Scientist: The target is translation initiation factor IF-1: MKGNRKRKRKDITRENTRQESLESTKDSAIRVPGIALESLPGNLFTVELTENGHKVVAYLAGKMMKHKIWVLPGDQVTVELSPYDLSRGRIIWRKPEK

The starting binder is an antibody Fv: VH: QVQLQQSGAELVRPGASVTLSCKASGYTSTDPFIHWVKQTPVHGLEWIGTILPSFDKTAYNQKFKGKAILTAGKSSSTAYMELRSLTSEDSAVYYCTGTSDGVDYWGQGTLVTVSA VL: DVVMTQTPLSLPVSLGDQASISCRSSQSLDDGYGDNDLHWYLQKPGQSPNLLIYKASNRASGVPDRFSGSGSGTDFTLKISRVEAEDLGVYFCSQGSVLPITFGGGTKLEIK

In silico complex, binder last:
């Protein structure tokens, strides 16, 4: 009796999209698109930034964890970069599944 | 060793615009964040915005959106900040600052004086 | 925006004294990596700010070990175990947890 990670993920597209839209209109954060590559221990992820291929280590934003929005390899995400460390970031959005 | 060299002091009239520069040298691998900070006696240190030249990305403090425009020269390792529609409230020392390998570097500051 | 509140605003000392400066943030500065994105700077007279302490407790390169930082969450402290003349100036805390980056109002360390 093995857990199946293929079960359909919760889709809260309206809330997720509205949150991202509000934050993007502030222009107060540096946010870049990326692709999740792999999970790391401690709820971290390696993310490749799509604009230049740079790789960062990112964690899920607390709101995503609160709403049980999971990230898997291959997911398109938005990463908010750390102001003091370009190699670190926070995943604040995941592109919803169809 | 990283160094940030800022352009010289500016004396300007209200309503004009001015562009400040910040030339970076000594970075060994990747372009850093370049942050711009305003300092006045009344308000202390205020973050204006940040540019990541290699990503062509900027972020602004809402207080300075529309006042400041951040750009960078691709080949010159120089960040620029344009201050528009100057008023006496814009008189300040403006710093650029960046981080490389866990070490913060600050430019020497540029004094902007807005005077009729 | 995260509000950074520093106390005291002015801290007169004699050389050789211990000094302690407080910084309080309006929200937790704990990041998702187990660090606190709270940083301390010293601006000596006529100079740019220079980094002293990053991520609450780590001394920047070349900073003497008489400087120490502590705290987590919302309450942070910078201590100087034995004040020297080169330590005089204005101390600022700042947070880098999220943009906009915000600074404390400063603490002037001066000879009484």
């Amino acid at each position: 009796m093995k857990g199946n990670r293929k079960r359909k993920r919760k889709d809260i597209t309206r809330e997720n999209t509205r949150q991202e839209s509000l934050e993007s209109t502030k222009d107060s954060a540096i946010r870049v698109p990326g692709i999740a590559l792999e999970s790391l221990p401690g709820n971290l992820f390696t993310v490749e930034l799509t604009e230049n291929g740079h790789k960062v280590v990112a964690y899920l934003a607390g709101k995503m964890m609160k709403h049980k929005i999971w990230v898997l390899p291959g997911d398109q995400v938005t990463v908010e970069l750390s102001p003091y460390d370009l190699s670190r970031g926070r995943i604040i959005w995941r592109k919803p599944e169809k | 060793q990283v160094q940030l060299q800022q352009s010289g002091a500016e004396l300007v009239r209200p309503g004009a615009s001015v562009t400040l520069s910040c030339k970076a040298s000594g970075y060994t691998s990747t372009d850093p964040f370049i942050h711009w900070v305003k300092q006045t006696p009344v308000h202390g240190l205020e973050w204006i915005g940040t540019i990541l030249p290699s990503f062509d990305k900027t972020a602004y403090n809402q207080k300075f959106k529309g006042k400041a425009i951040l750009t960078a020269g691709k080949s010159s390792s120089t960040a620029y900040m344009e201050l528009r529609s100057l008023t006496s409230e814009d008189s300040a020392v403006y710093y650029c600052t960046g981080t490389s390998d866990g070490v913060d570097y600050w430019g020497q500051g540029t004094l902007v004086t807005v005077s009729a | 925006d995260v509000v950074m509140t520093q106390t005291p605003l002015s801290l007169p000392v004699s050389l050789g004294d211990q000094a302690s400066i407080s910084c309080r943030s309006s929200q937790s500065l704990d990041d998702g990596y187990g660090d606190n994105d709270l940083h301390w700077y010293l601006q000596k007279p006529g100079q740019s700010p220079n980094l002293l302490i990053y991520k609450a407790s780590n001394r920047a390169s070349g900073v003497p070990d008489r400087f120490s930082g502590s705290g987590s969450g919302t309450d942070f402290t910078l201590k100087i175990s034995r004040v020297e003349a080169e330590d005089l100036g204005v101390y600022f805390c700042s947070q880098g947890s999220v943009l906009p980056i915000t600074f404390g109002g400063g603490t002037k360390l001066e000879i009484k």

Where do they meet?

Colleague: All structures and binding effects here are computed predictions, not measurements. H: and L: mark the binder's heavy and light chains, target residues have no prefix, and numbering is sequential along each chain.

The target loop from Ser82 to Leu86 meets both chains, with Pro83 surrounded by H:Phe33, H:His35, L:Leu99 and L:Ile101. The heavy chain also covers Ile30 and holds Asp27 through a backbone hydrogen bond and a salt bridge. In CDR-L1, L:Tyr33 lies against Leu44, Val57, Tyr59 and Arg88, while L:Asp35 pairs with Arg88. Each step is built on and compared with the reference, the best design so far.

Scientist: What comes of mutating L:glycine 32 to threonine and L:lysine 55 to aspartate?

Colleague: The pair underperforms in silico and is dropped. L:Gly32 only grazes Leu44 and Tyr59, and L:Lys55 in CDR-L2 sits near the likewise positive Arg88, so an acid looks attractive there. However, the variant has no reliable binding geometry, and neither mutation can be blamed individually.

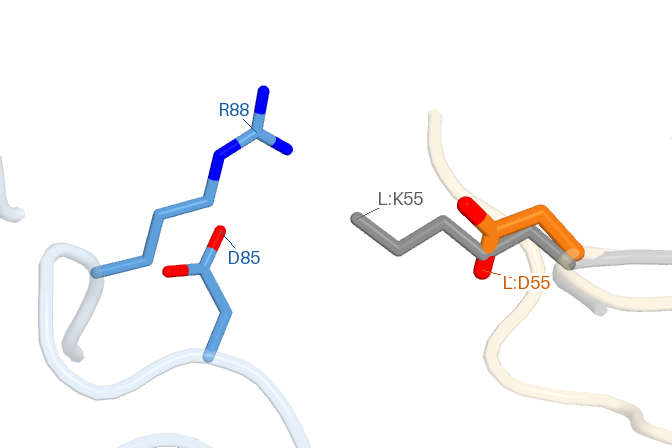
L:lysine 55 to aspartate near Asp85 and Arg88, with the variant laid onto the earlier pose, the old side chain gray, the new one orange and target residues blue. Only one of the repeated predictions is pictured each time, with dashes for its possible hydrogen bonds; a bond that most other predictions lack is treated as absent in the text.

Scientist: And H:threonine 99 to alanine with L:tyrosine 33 to phenylalanine?

Colleague: Predicted binding is much stronger, making this the reference. In CDR-H3, H:Ala99 rests against Tyr84, which threonine hardly reaches. L:Phe33 gives up tyrosine's hydrogen bonds to the Val57 and Gly89 backbones but keeps the ring's packing. The hydroxyl therefore seems dispensable, and the smaller alanine may let Tyr84 settle closer, though their contributions can't be separated.

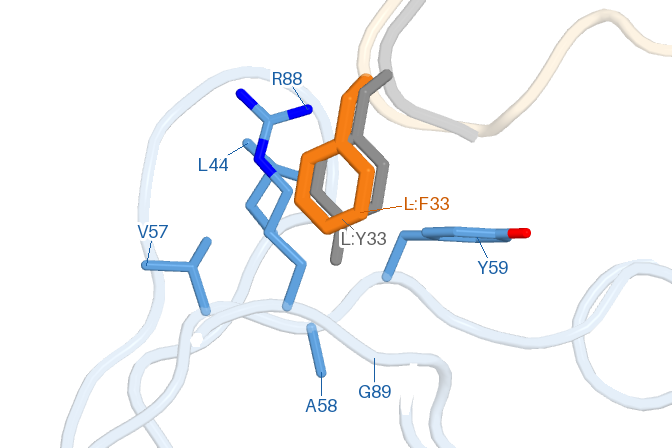
L:tyrosine 33 to phenylalanine among Leu44, Val57, Tyr59 and Arg88.

Scientist: What about L:leucine 99 to methionine?

Colleague: The modelled interface improves, and methionine joins the reference. This CDR-L3 position touches Ser28, Ala29 and Pro83 with either side chain, while elsewhere L:Asp37 gains contact with Tyr84. Methionine is unbranched and flexible, so it may fit better between the two target loops.

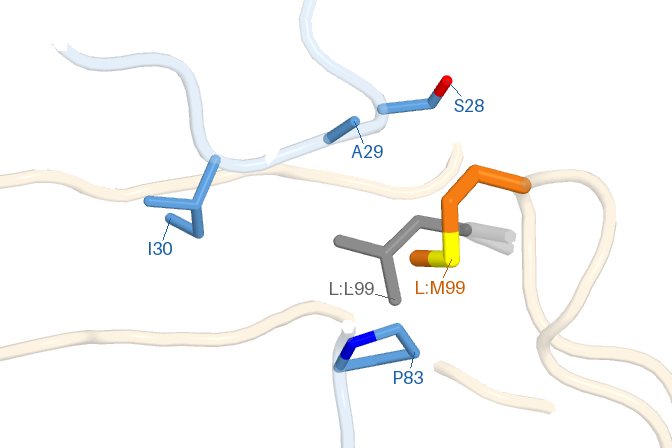
L:leucine 99 to methionine beside Ser28, Ala29, Ile30 and Pro83.

Scientist: Suppose we combine H:leucine 52 to aspartate, H:phenylalanine 55 to valine and L:lysine 55 to arginine.

Colleague: That underperforms badly in silico, so the reference stands. In CDR-H2, H:Leu52 normally meets Leu86, and H:Phe55 covers Val32, Leu49, Glu51 and Asn52. The variant can't be placed with confidence. A charge beside Leu86 or the missing ring could be costly, and arginine keeps a positive charge at the position near Arg88.

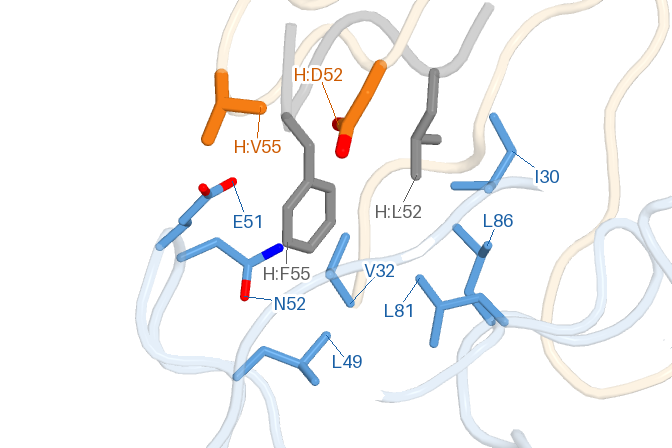
H:phenylalanine 55 to valine and H:leucine 52 to aspartate, with Val32, Leu49, Asn52 and Leu86.

Scientist: How does L:aspartate 31 to isoleucine fare?

Colleague: Predicted binding is much weaker, and aspartate stays. Isoleucine keeps the contact with Tyr59 and adds packing and a backbone hydrogen bond with Arg88, while L:Lys55 gains a salt bridge to Asp85. Those gains don't explain the result. Perhaps losing a negative charge near the target's arginines outweighs them.

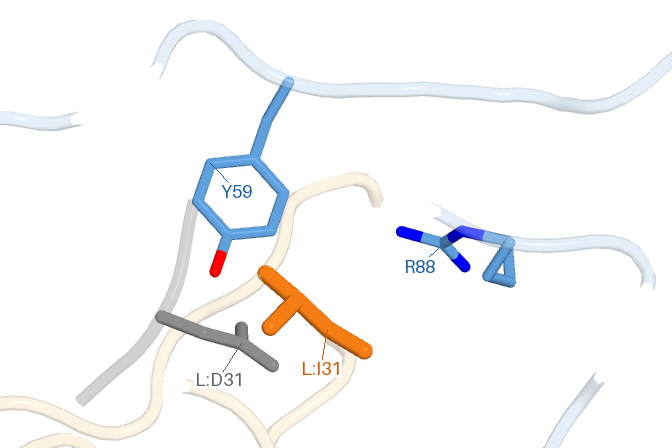
L:aspartate 31 to isoleucine next to Tyr59 and Arg88.

Scientist: And L:aspartate 31 to glutamate?

Colleague: It performs about the same in silico and isn't adopted. Glutamate still meets Tyr59, and it reaches far enough to hydrogen-bond to the Gly62 backbone and form a salt bridge with Arg90. Set beside isoleucine, this suggests that the charge matters more than extra contacts.

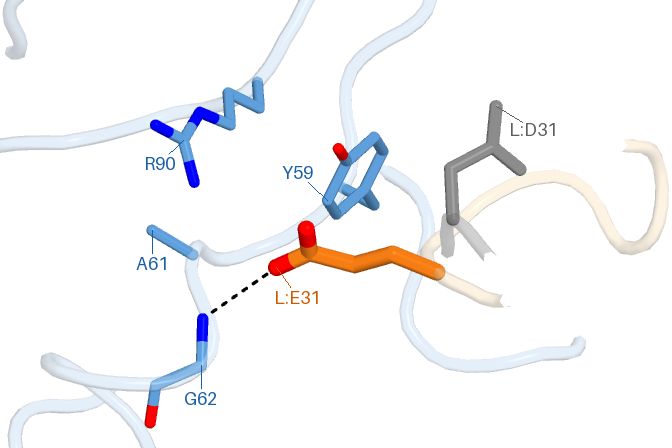
L:aspartate 31 to glutamate with Tyr59, Gly62 and Arg90.

Scientist: What does L:glycine 96 to glutamate do?

Colleague: The modelled interface deteriorates, so glycine remains. This CDR-L3 glycine only brushes Pro83 and Tyr84. Glutamate presses against Tyr84, but L:Asp37 loses its own contact with that residue, which may reflect crowding.

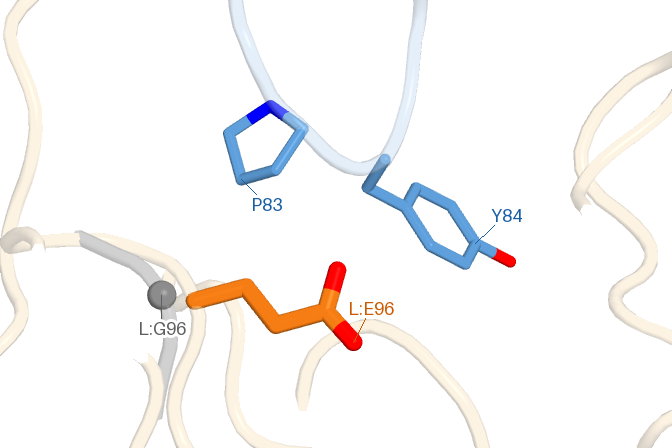
L:glycine 96 to glutamate beside Pro83 and Tyr84.

Scientist: The next step pairs H:serine 54 to lysine with L:serine 97 to phenylalanine. What happens?

Colleague: Predicted binding is essentially unchanged, and neither is kept. Neither serine has a lasting contact with the target, nor does the new lysine, and the phenylalanine just skims Tyr59 and Arg90. Meanwhile H:Phe55 leaves Val32 and Leu49, and L:Asp37 leaves Tyr84, at no evident net cost.

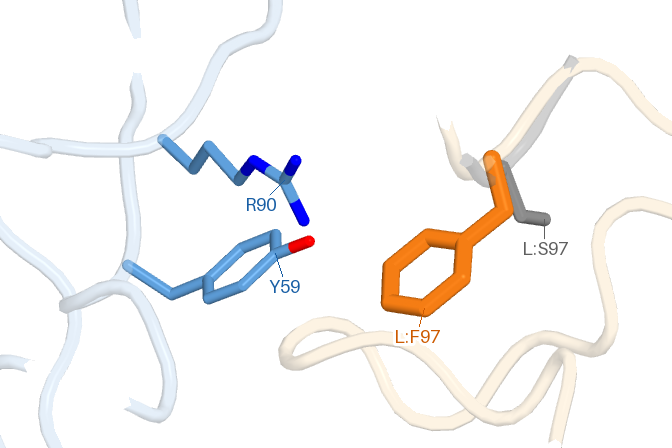
L:serine 97 to phenylalanine near Tyr59 and Arg90.

Scientist: How about H:lysine 57 to tryptophan?

Colleague: It underperforms the reference by a wide margin in silico and is discarded. The CDR-H2 lysine lies along Ile30 and Val32. Tryptophan meets Ala29 and Ile30 instead, and the framework residue H:Trp47 loses Ser28. A slender, positively charged side chain apparently suits this spot better than a broad ring.

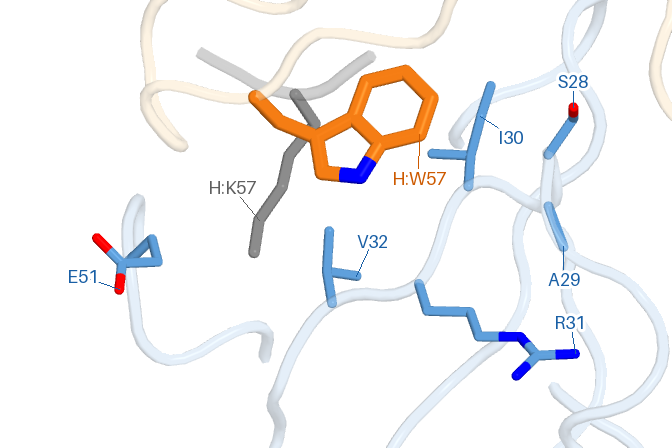
H:lysine 57 to tryptophan with Ala29, Ile30, Val32 and Glu51.

Scientist: And L:glycine 96 to lysine?

Colleague: Predicted binding is weaker, so glycine stays again. Like glutamate, lysine leans on Tyr84 while L:Asp37 loses it. H:Trp47 also loses Ser28, although H:Gly102 gains a backbone hydrogen bond to Tyr84 and L:Met99 reaches Ile30. Since both charges fare worse, size is the likelier problem.

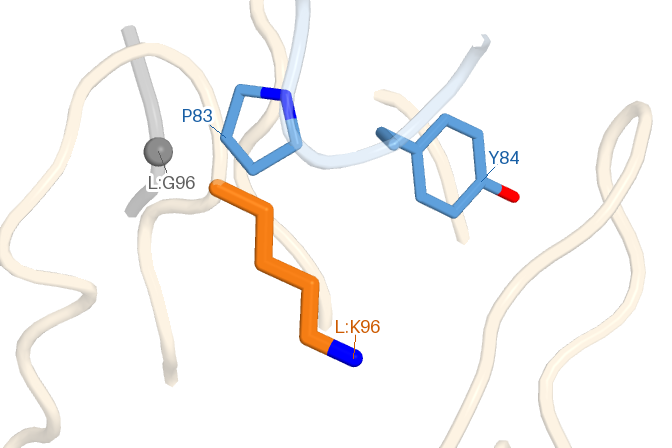
L:glycine 96 to lysine beside Pro83 and Tyr84.

Scientist: What follows from H:lysine 57 to phenylalanine, H:serine 100 to proline and H:glycine 102 to phenylalanine together?

Colleague: The modelled interface deteriorates sharply, and none carries forward. In the reference, the H:Ser100 backbone hydrogen-bonds to those of Tyr84 and Leu86, and the H:Gly102 backbone to that of Tyr84. These bonds vanish: proline, which has no amide hydrogen, loses steady contact, and H:Phe102 lies against Tyr84 and Asp85 instead. H:Phe57 keeps Ile30 but misses Val32. New light-chain salt bridges to Arg88 and Asp85 evidently don't compensate, though no single mutation is isolated.

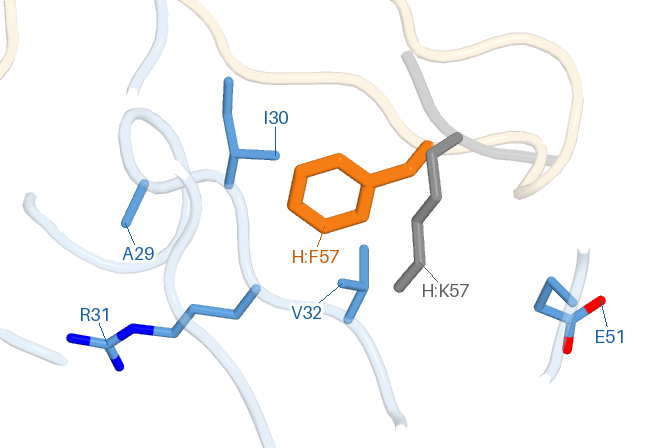
H:lysine 57 to phenylalanine near Ile30, Val32 and Glu51.

Scientist: What about H:alanine 59 to tyrosine?

Colleague: Predicted binding is far weaker, so alanine is retained. It nestles against Ser28, Ala29 and Ile30. Tyrosine adds a hydrogen bond to the Arg31 backbone but gives up Ser28. Despite some light-chain gains, H:Phe33 loses Ser82, H:Leu52 loses Leu86 and H:Lys57 loses Ile30, as though the ring were wedging the heavy chain away.

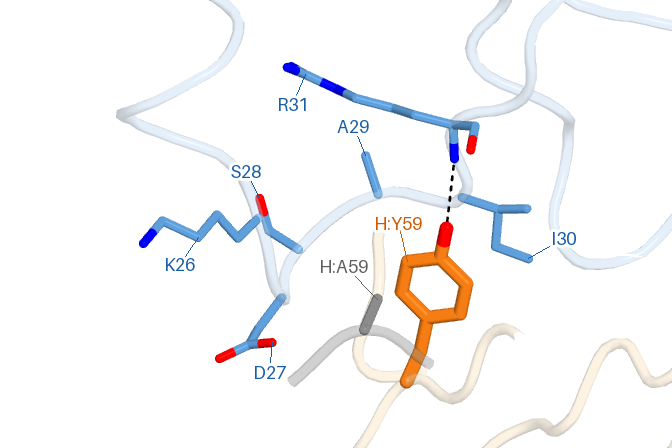
H:alanine 59 to tyrosine along the target stretch from Lys26 to Arg31.

Scientist: And H:lysine 57 to leucine with H:glycine 102 to phenylalanine?

Colleague: This step greatly underperforms in silico, leaving the reference as it is. Leucine holds Ile30 but not Val32, which H:Phe55 also loses. H:Phe102 scarcely reaches Tyr84 and Asp85 and lacks glycine's backbone bond to Tyr84. Either mutation could be responsible, though tryptophan, phenylalanine and leucine at H:57 all forfeit both Val32 and the charge.

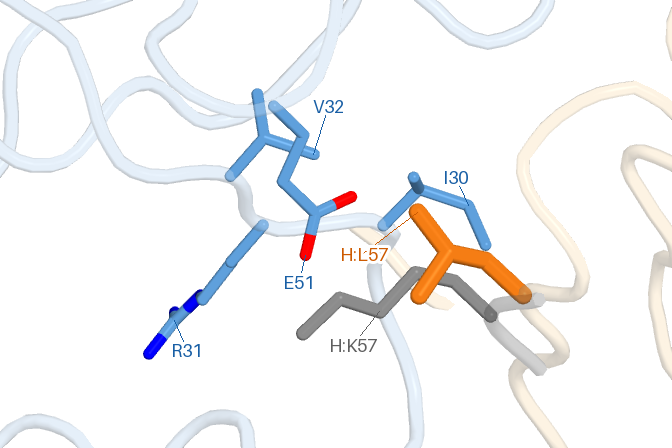
H:lysine 57 to leucine with Ile30, Arg31, Val32 and Glu51.

Scientist: How do H:proline 32 to tryptophan and L:phenylalanine 33 to serine turn out?

Colleague: The modelled interface deteriorates severely, and both are dropped. Either residue at H:32 only grazes Leu86. L:Phe33, however, spans Leu44, Val57, Ala58, Tyr59, Arg88 and Gly89, whereas serine retains only Tyr59. Uncovering that largely nonpolar patch is the probable cause, although the paired mutation leaves room for doubt.

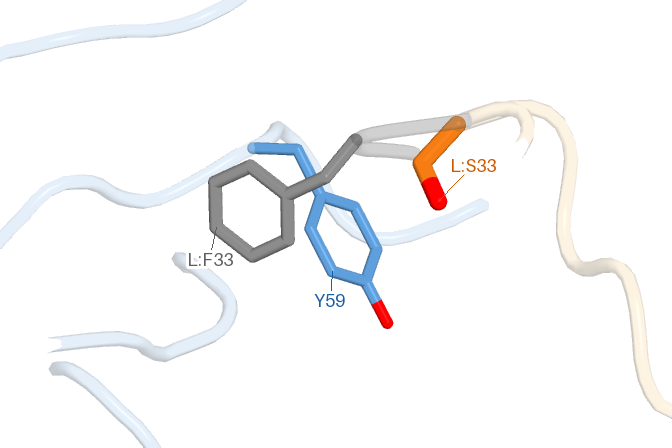
L:phenylalanine 33 to serine beside Tyr59, with the old binder laid onto the new pose.

Scientist: Take H:phenylalanine 33 to tyrosine, H:lysine 57 to phenylalanine and H:threonine 58 to leucine. What then?

Colleague: Much weaker binding is predicted, and the reference holds. H:Phe33 in CDR-H1 sits among Ile30, Leu81, Ser82, Pro83 and Leu86, where a hydroxyl may be hard to bury. H:Lys57 is again taken from its place along Ile30 and Val32, while H:Thr58 has only a glancing contact with Ile30. With no dependable pose for the variant, the cause stays open.

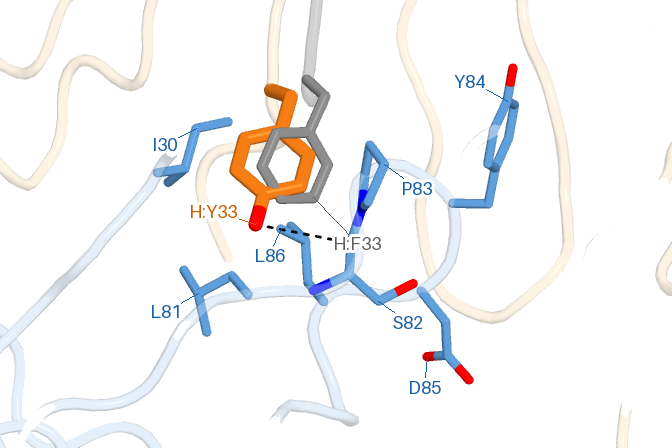
H:phenylalanine 33 to tyrosine among Ile30, Leu81, Pro83 and Leu86.

Scientist: What about H:aspartate 31 to asparagine, H:proline 32 to valine and H:phenylalanine 55 to leucine?

Colleague: The combination outperforms in silico and becomes the reference. H:Asn31 settles against Leu86, which aspartate only brushes, and H:Val32 loses proline's faint contact there. H:Leu55 keeps only Asn52, and H:Leu52 leaves Leu86, but H:Phe33 extends to Tyr84 and Asp85. Removing a charge and a rigid proline may let CDR-H1 follow the target loop more closely, though the credit belongs to the set.

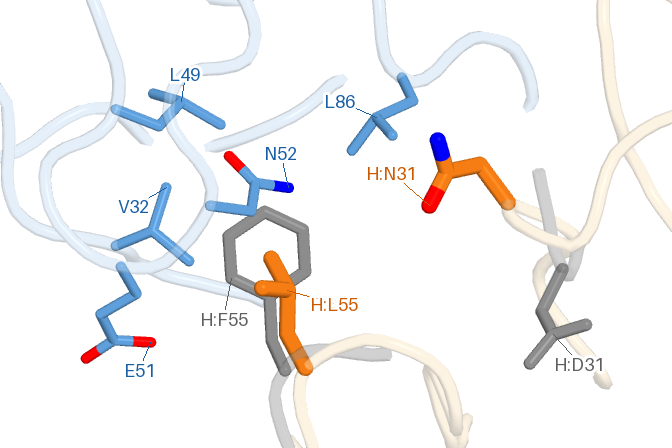
H:phenylalanine 55 to leucine and H:aspartate 31 to asparagine, with Val32, Leu49, Asn52 and Leu86.

Scientist: And L:methionine 99 back to leucine?

Colleague: Predicted binding is far weaker, so methionine stays. Both touch Ser28, Ala29 and Pro83, so the local contacts don't explain it. Elsewhere H:Leu52 regains Leu86, but H:Phe33 loses Tyr84 and Asp85, and H:Ser100 loses its backbone bond to Tyr84. Methionine may help position that target loop against the heavy chain.

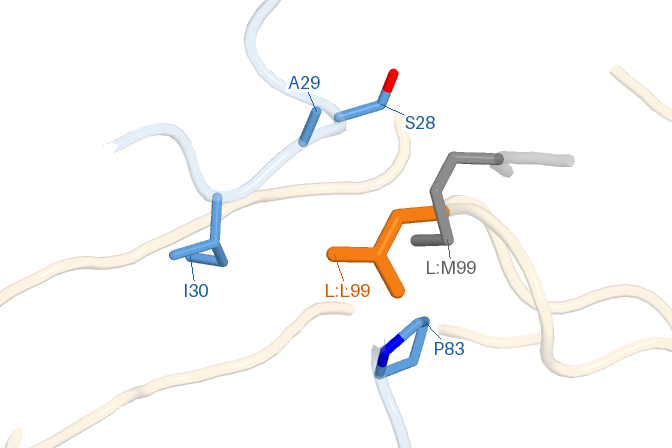
L:methionine 99 to leucine beside Ser28, Ala29, Ile30 and Pro83.

Scientist: Which design is best overall?

Colleague: The one carrying H:Asn31, H:Val32, H:Leu55, H:Ala99, L:Phe33 and L:Met99. It far outperforms the start in silico, and its interface is predicted with confidence. Its sequence is: VH: QVQLQQSGAELVRPGASVTLSCKASGYTSTNVFIHWVKQTPVHGLEWIGTILPSLDKTAYNQKFKGKAILTAGKSSSTAYMELRSLTSEDSAVYYCTGASDGVDYWGQGTLVTVSA VL: DVVMTQTPLSLPVSLGDQASISCRSSQSLDDGFGDNDLHWYLQKPGQSPNLLIYKASNRASGVPDRFSGSGSGTDFTLKISRVEAEDLGVYFCSQGSVMPITFGGGTKLEIK

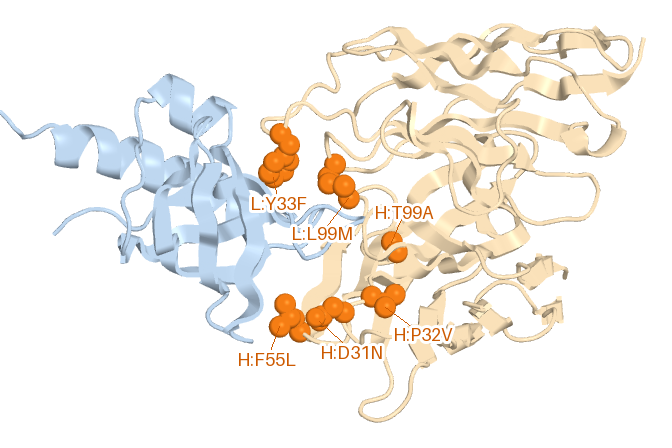
The whole final complex, with the target pale blue, the binder pale orange and side chains that differ from the start as orange spheres.

Scientist: So what does this target want from a binder?

Colleague: The predictions favor a close fit around Pro83 and Tyr84: phenylalanine at H:33, a hydrogen-bonding histidine at H:35, methionine over leucine at L:99, and small CDR-H3 residues, with H:Ser100 and H:Gly102 bonding to the Tyr84 backbone. They also favor an aromatic ring at L:33 over Leu44, Val57 and Tyr59, with acids nearby at L:31 and L:35. Along Asp27 to Val32, they favor a small residue at H:59 and lysine at H:57, which in the final model also pairs with Glu51, while H:Tyr60 and H:Lys65 hold Asp27.

They disfavor bulk at H:59, long charged side chains at L:96, hydrophobic replacements for H:Lys57 or L:Asp31 and, less certainly, losing the L:33 ring or disturbing the CDR-H3 backbone bonds. Added contacts alone are a poor guide to stronger predicted binding, especially when they displace existing ones.